The target is the DUF1918 domain-containing protein from unclassified Streptomyces, and the binder is a nanobody.

Target sequence: MTVSTDAQEADGGPVHGSYVMDTRREKVGEVIGRDGAFVRLRPPAGGPEWICPAAFLRVTTAREQLVARNALANARSRGEVCR

Starting binder sequence, the first current lead: QVQLVESGGGLVQAGGSLRLSCAASGYTGDLDMAGWFRQAPGKEREGVAAMFIRDGLTLYADSVKGRFTISRDKGKNTVYLQMDSLKPEDTATYYCAADFYSGGGAIYLHWGQGTQVTVSS

A model of the two together, with the target as the first chain:
């Protein structure tokens, strides 16, 4: 059982700005919005957004988070994202 | 190159019905997700209904369950939203959204231009 709820809102949904794994797409995404059972995601290094059912999201591992942060840092150093 | 074109919106009395259509063109690969979203003035866009094709999953917002039905015509790659028992609070711009899976390509969400639905009391 997961004992931490730090990455979730009070209603159990994913926190805006956190990283989650989309188990359908097998890709890590940054949460940029929620609409009921649907969660809007974007790639950490930039790119078009997509939607995943909340039920198919899982908490990222430490390795996945590191990979996502490295992808963002590399994109920033190349001027590919503005955030 | 992917284009999604909605049609079927309009003005309708409360209790009435409308059927929205979303025709896709310019895509490669197969439809993976198709859905309908709506946005009323001054509100955030919200999901209404979605089909996740590979997963065999259909989801509806609680506010529309039992009244709206999402479907598709596999021969035309056209997605529909049948809206029955319409209420004034269903008034919004309705957007079609879809993802297409293609080998070697990124899967990402495409949006239509929107079609207005106005439900009068």
């Amino acid at each position: 059982m997961t004992v931490s709820t730090d990455a979730q809102e009070a209603d159990g949904g994913p926190v805006h700005g956190s990283y989650v794994m989309d188990t359908r797409r097998e890709k890590v995404g940054e949460v940029i919005g929620r609409d009921g059972a649907f969660v809007r995601l974007r790639p950490p290094a930039g790119g078009p957004e997509w939607i995943c059912p909340a039920a198919f999201l899982r908490v990222t591992t430490a390795r996945e988070q590191l990979v996502a942060r490295n992808a963002l840092a590399n994109a920033r150093s190349r001027g590919e994202v503005c955030r | 190159q992917v284009q999604l074109v909605e049609s079927g919106g309009g003005l309708v009395q409360a209790g009435g019905s409308l059927r929205l259509s979303c025709a896709a063109s310019g895509y490669t690969g197969d439809l993976d997700m198709a859905g309908w979203f709506r946005q009323a003035p001054g509100k955030e866009r919200e999901g209404v209904a979605a089909m996740f094709i590979r997963d065999g999953l259909t989801l509806y917002a609680d506010s529309v369950k039992g009244r709206f039905t999402i479907s598709r015509d596999k021969g035309k790659n056209t997605v529909y939203l049948q809206m029955d028992s319409l209420k004034p609070e269903d008034t919004a711009t309705y957007y079609c959204a879809a993802d297409f899976y293609s080998g070697g390509g990124a899967i990402y969400l495409h949006w239509g231009q929107g079609t207005q639905v106005t439900v009068s009391s």

Every structure and every binding outcome below is computed, not measured, and any of them may be mistaken. Residues are numbered sequentially along each chain.

## Trial 1: D55F/Y108I

Q: Two binder residues change at once. D55, in CDR2, forms a salt bridge with the target's R24 and also contacts F56. Y108, in CDR3, packs against the target's P48. Is complex formation with the target favoured or disfavoured by D55F/Y108I?

A: Disfavoured, by prediction: the pair ranks worse, and the current lead stays as it is. The model finds no reliable placement for either new side chain. Phenylalanine has no charge to offer R24, which probably hurts, but the trial can't separate that from the loss of Y108.

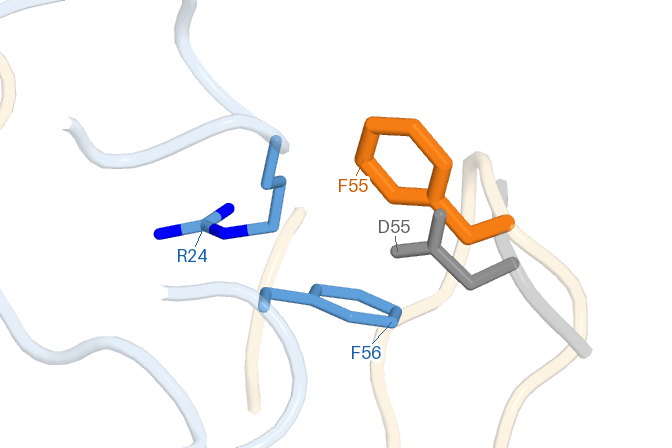
Close-up of D55F, with the old side chain in gray, the new one in orange and the target's R24 and F56 in blue. Only one of the repeated predictions is pictured each time, with dashes for its possible hydrogen bonds; the text goes by what most predictions agree on, which may be fewer bonds.

## Trial 2: F52K

Q: F52 sits in CDR2, where its ring lies against the target's R24 and P53. Does F52K render the binder less effective at binding the target?

A: No; it is predicted to be about equally effective, so the change is not carried forward. The binder shifts in its modelled pose. K52 now lies against the target's F56, and the binder's E44 gains a salt bridge with R40, while D55 loses its own with R24. One salt bridge replacing another may be why the result is so even.

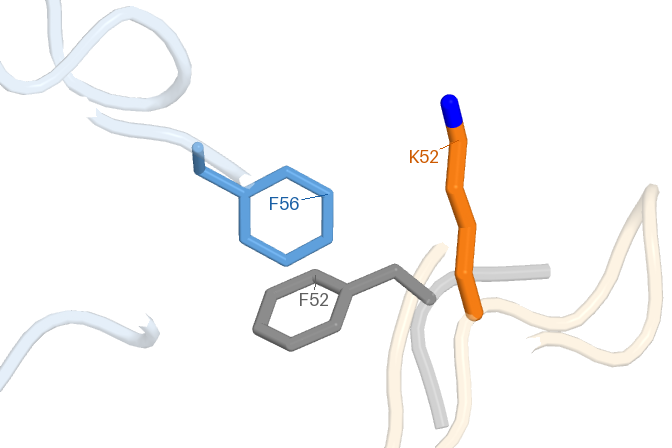
Close-up of F52K, with the old binder laid onto the new pose and the target's F56 drawn.

## Trial 3: F52Q

Q: The same CDR2 phenylalanine, still touching the target's R24 and P53, now becomes a polar, uncharged glutamine. Could I trouble you to assess whether F52Q turns this binder into a better or a worse binder?

A: Neither; it is predicted to stay comparable, and the current lead keeps F52. Q52 holds on to R24 but drops P53, which the binder's M33 picks up instead. R45 gains a salt bridge with the target's D35, while D32 loses one with R24. Again, gains and losses seem to offset each other.

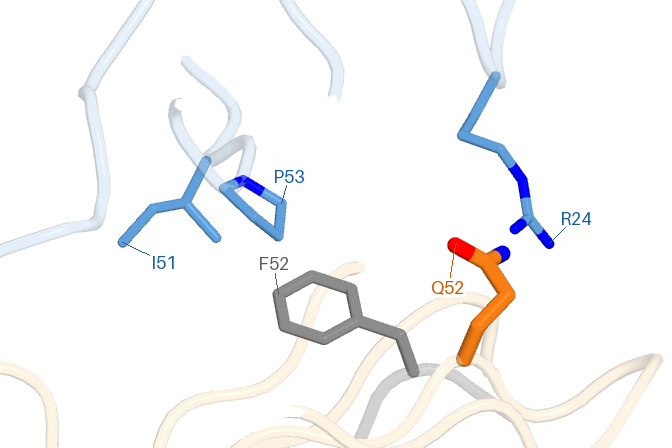
Close-up of F52Q, with the target's R24, I51 and P53 drawn.

## Trial 4: A50Y

Q: A50 is a small CDR2 residue resting on the target's F38. Any binding benefit from A50Y, which puts a large aromatic ring there?

A: Yes, a predicted benefit: the variant ranks better and becomes the current lead, so Y50 is carried forward. The tyrosine touches both F38 and P53, and R45 gains a salt bridge with D35. In exchange, D32 gives up its salt bridge with R24. The likely reason is that a bigger aromatic surface covers more of this greasy patch.

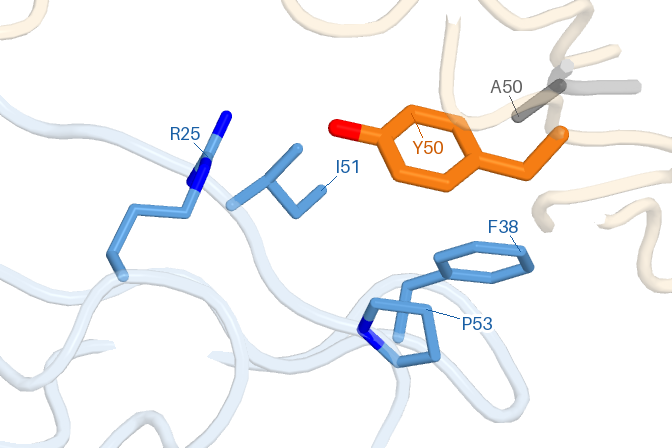
Close-up of A50Y, with the target's R25, F38, I51 and P53 drawn.

## Trial 5: L57I

Q: L57, near the end of CDR2, packs against the target's F56. Isoleucine is just as greasy and has the same number of atoms. Tell me whether L57I affects how the binder binds the target.

A: It seems to: predicted binding weakens by a large margin, and the current lead keeps L57. I57 has no dependable position in the model. Size and polarity barely change here, so the contacts don't explain so steep a drop.

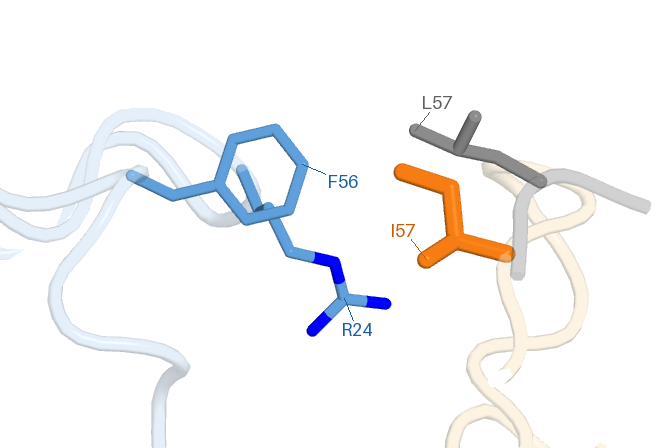
Close-up of L57I, with the target's R24 and F56 drawn.

## Trial 6: Y50K

Q: Y50, carried forward in CDR2, lies against the target's F38 and P53. Is complex formation with the target favoured or disfavoured by Y50K?

A: Strongly disfavoured, according to the prediction, and Y50 stays. The modelled complex loses its definition, leaving no trustworthy contacts for K50. A likely reason is that a charged lysine is poorly matched to a nonpolar surface made by a phenylalanine and a proline.

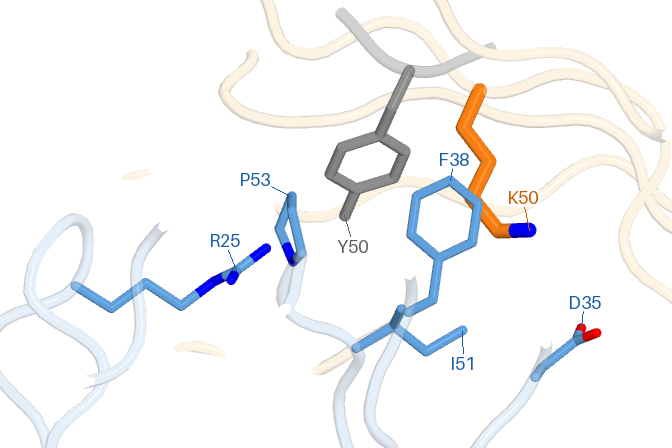
Close-up of Y50K, with the target's R25, D35, F38, I51 and P53 drawn.

## Trial 7: G105Y/L109Y

Q: Both changes fall in CDR3. G105 only grazes the target's K27, while L109 packs against W50 and I51. Does G105Y/L109Y render the binder less effective at binding the target?

A: Yes, far less effective by prediction, and neither tyrosine is carried forward. The model can't place either one with confidence. Two bulky rings may simply be too large for the space these residues occupy, though the trial doesn't show which of them does the damage.

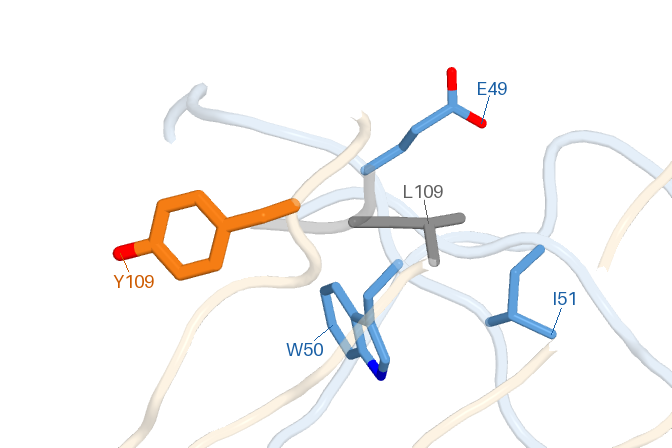
Close-up of L109Y, with the target's E49, W50 and I51 drawn.

## Trial 8: L57Q/D99T

Q: L57 in CDR2 still packs on the target's F56, and D99 in CDR3 forms a salt bridge with R25. Both become polar, uncharged residues. Could I trouble you to assess whether L57Q/D99T turns this binder into a better or a worse binder?

A: A better binder, the model predicts. Both changes are carried forward, and the current lead now has Y50, Q57 and T99. Q57 keeps its contact with F56 and adds a hydrogen bond to R24; T99 swaps the salt bridge for a hydrogen bond to R25. The added bond at Q57 is a plausible reason, but the two changes were never tried apart.

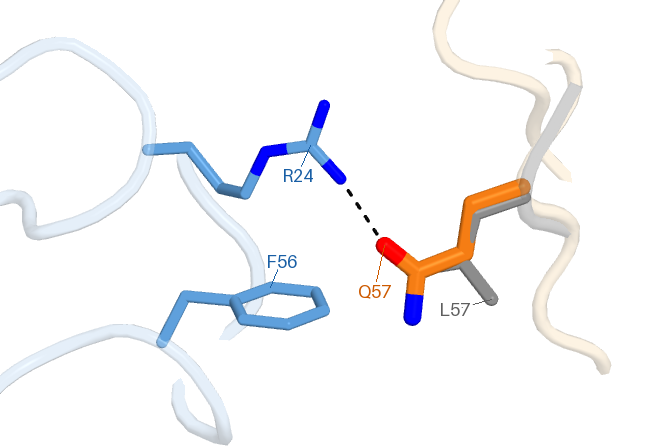
Close-up of L57Q, with the target's R24 and F56 drawn.

## Trial 9: G105I/I107V

Q: In CDR3, G105 grazes the target's K27, and I107 packs against R25, K27 and W50. Any binding benefit from G105I/I107V?

A: None. It's a predicted liability, and the current lead is unchanged. V107 reaches only R25, and I105 makes no lasting contact. Valine is smaller than isoleucine, which probably accounts for the lost contacts, although I105 may also contribute to the poorer ranking.

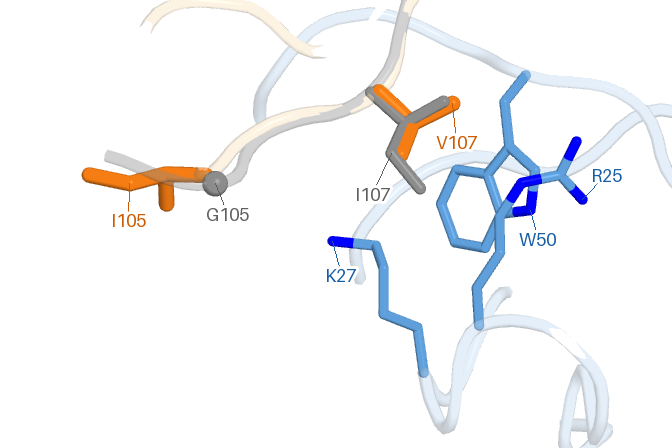
Close-up of G105I and I107V, with the target's R25, K27 and W50 drawn.

## Trial 10: Y50K

Q: This change has been seen before, but now Q57 and T99 surround it. Y50 still lies against the target's F38 and P53. Tell me whether Y50K affects how the binder binds the target.

A: It seems to: predicted binding again weakens greatly, and Y50 stays. As before, the model offers no believable pose for K50. The mismatch between a charged side chain and a nonpolar patch remains the likeliest reason, and the new neighbours don't rescue it.

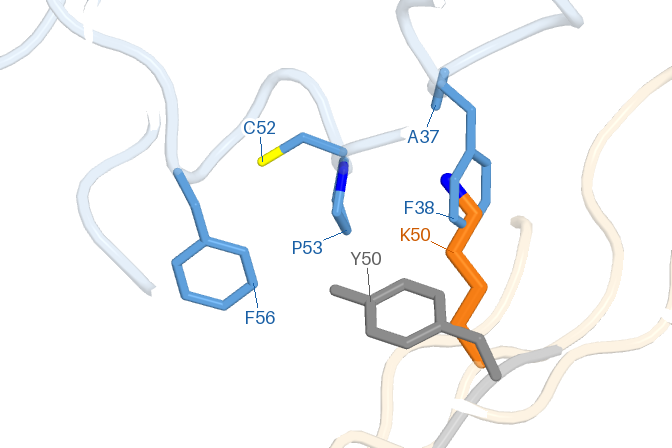
Close-up of Y50K, with the variant laid onto the earlier design's pose and the target's A37, F38, C52, P53 and F56 drawn.

## Trial 11: Y101Q

Q: Y101 is a large CDR3 residue, yet it makes only slight contact with the target's R25. Is complex formation with the target favoured or disfavoured by Y101Q?

A: Neither; predicted formation is about the same, and the current lead keeps Y101. Q101 has no stable contact with the target. Since the tyrosine was contributing so little, there was probably little to lose.

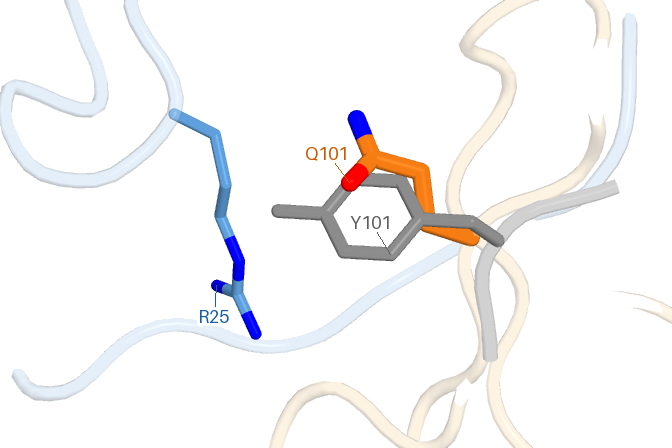
Close-up of Y101Q, with the target's R25 drawn.

## Trial 12: F52D/T99F

Q: F52 in CDR2 now packs on the target's R24 and F56, and T99 in CDR3 hydrogen-bonds to R25. Does F52D/T99F render the binder less effective at binding the target?

A: Yes, much less effective by prediction, and neither change is kept. Neither new side chain has a pose worth trusting. Phenylalanine's side chain can't form the hydrogen bond that T99 makes, which may be part of the cause, but F52D could matter as much.

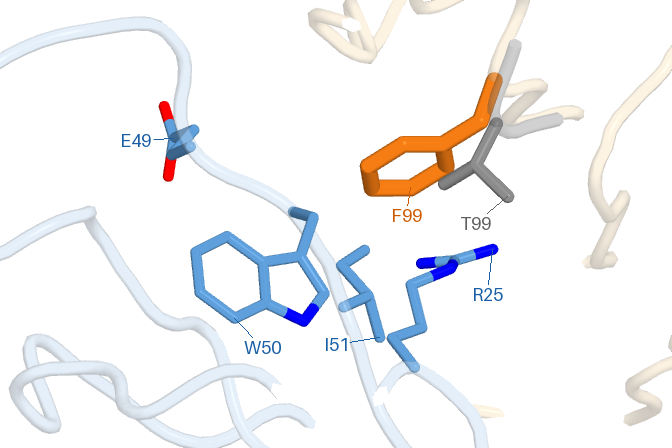
Close-up of T99F, with the target's R25, E49, W50 and I51 drawn.

## Trial 13: Y50D/F52V

Q: Two CDR2 aromatics go together: Y50, on the target's F38 and P53, and F52, on R24 and F56. Could I trouble you to assess whether Y50D/F52V turns this binder into a better or a worse binder?

A: A far worse binder, the model predicts, and the current lead keeps both aromatics. The predicted arrangement is too uncertain to read new contacts from. A negative charge facing F38 and P53 is a likely problem, though the shrinkage at position 52 can't be ruled out.

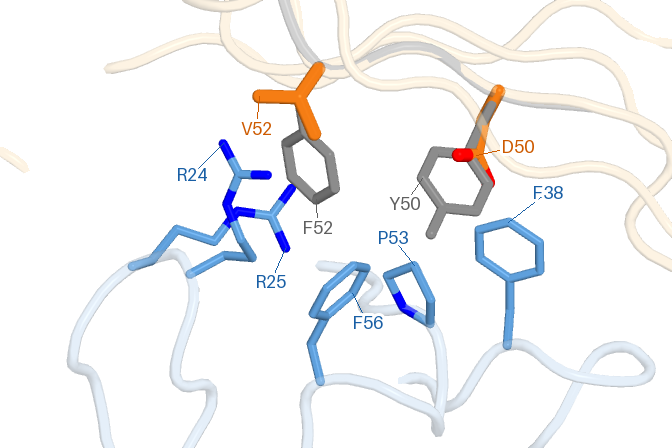
Close-up of Y50D and F52V, with the variant laid onto the earlier design's pose and the target's R24, R25, F38, P53 and F56 drawn.

## Trial 14: L59W/Y101A

Q: L59, in CDR2, packs on the target's F56, while Y101 in CDR3 just brushes R25. Any binding benefit from L59W/Y101A?

A: No predicted benefit, no harm; neither change is carried forward. W59 reaches A55 as well as F56, and A101 makes no steady contact. The pose moves, however, and R45 loses its salt bridge with D35. That loss may cancel whatever the larger tryptophan gains.

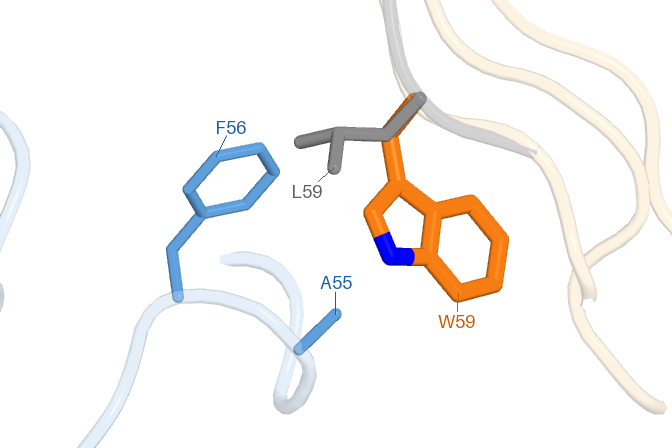
Close-up of L59W, with the old binder laid onto the new pose and the target's A55 and F56 drawn.

## Trial 15: G105D

Q: G105 in CDR3 comes only marginally near the target's K27. Tell me whether G105D, which adds a negative charge, affects how the binder binds the target.

A: It doesn't appear to: the prediction is about the same, and G105 stays. D105 has the same marginal contact with K27. Opposite charges could attract, but here the aspartate seems to sit too far off to gain much.

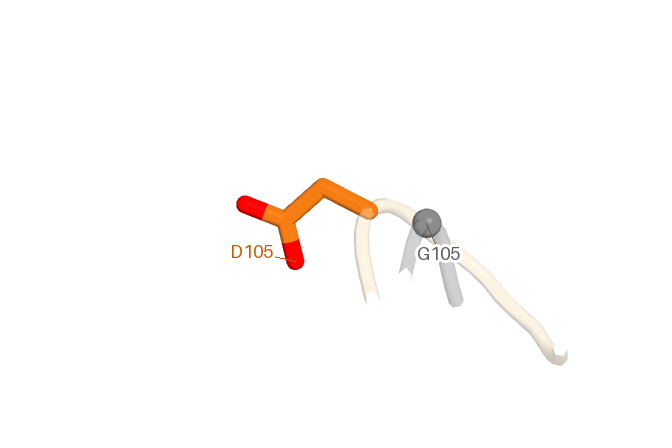
Close-up of G105D, where no target residue is close enough to be drawn.

## Trial 16: Y50A

Q: Y50 packs on the target's F38 and P53. This change puts back the alanine of the starting design, now with Q57 and T99 in place. Is complex formation with the target favoured or disfavoured by Y50A?

A: Strongly favoured, by prediction. A50 is carried forward, and the current lead now has A50, Q57 and T99. A50 touches only F38, but M33 now packs on P53 and F52 extends to R25. Less bulk may give these neighbours room. Why tyrosine helped earlier, beside L57 and D99, yet loses here is not settled by the contacts.

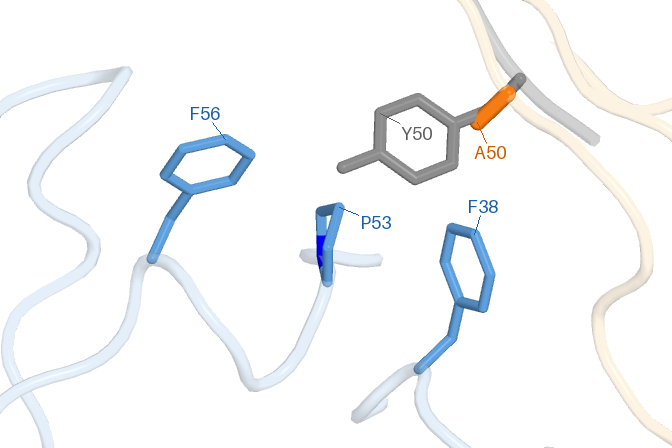
Close-up of Y50A, with the target's F38, P53 and F56 drawn.

## Trial 17: I107L

Q: I107 in CDR3 packs on the target's R25, K27 and W50. Does I107L render the binder less effective at binding the target?

A: No; it is predicted to be about equally effective, and I107 stays. L107 touches the same three residues. The two side chains match in size and greasiness, which fits the unchanged result.

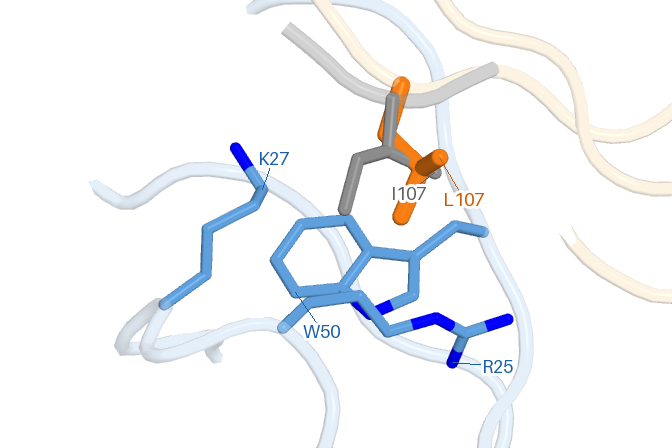
Close-up of I107L, with the target's R25, K27 and W50 drawn.

## The overall best

The best design is the lead set in trial 16. It differs from the start only by L57Q/D99T, and it is predicted to bind far better than the start.

Final binder sequence: QVQLVESGGGLVQAGGSLRLSCAASGYTGDLDMAGWFRQAPGKEREGVAAMFIRDGQTLYADSVKGRFTISRDKGKNTVYLQMDSLKPEDTATYYCAATFYSGGGAIYLHWGQGTQVTVSS

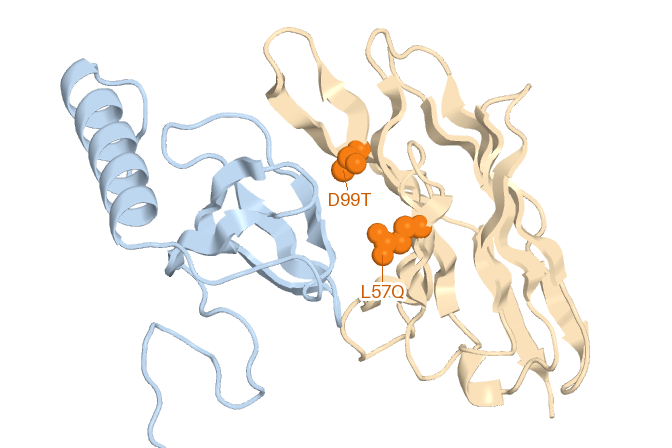
The whole final complex, with the target in pale blue, the binder in pale orange and the side chains that differ from the start as orange spheres.

## What this target wants from a binder

The predictions favor a binder that meets two kinds of surface: a nonpolar patch around the target's F38, W50, I51, P53 and F56, and a positive edge at R24 and R25.

At position 50, facing F38, they favor a small alanine once Q57 and T99 are present. Tyrosine helped in the earlier setting, so the best size depends on the neighbours. Lysine failed in both settings where it was tried, and aspartate failed alongside F52V, so charge is best avoided here.

Along the arginine edge, polar side chains look useful. Q57 and T99 hydrogen-bond to R24 and R25, though their benefit is known only as a pair. D55 and D32 add salt bridges in the final model, and replacing D55 with phenylalanine did poorly alongside Y108I. Isoleucine at 57 is one to avoid, for reasons that remain unclear.

In CDR3, position 107 suits isoleucine or leucine; valine did worse, but together with G105I. Leucine at 109 fits against W50 and I51, and a tyrosine there is suspect, though tested only with G105Y. In the framework, R45 is worth keeping for its salt bridge with D35.

Other positions look more forgiving. F52 tolerated lysine or glutamine in the starting design, but aspartate and valine there appeared only in pairs that failed. Position 101 contributes little, and 105 accepts glycine or aspartate, while bulkier residues there appeared only in losing pairs.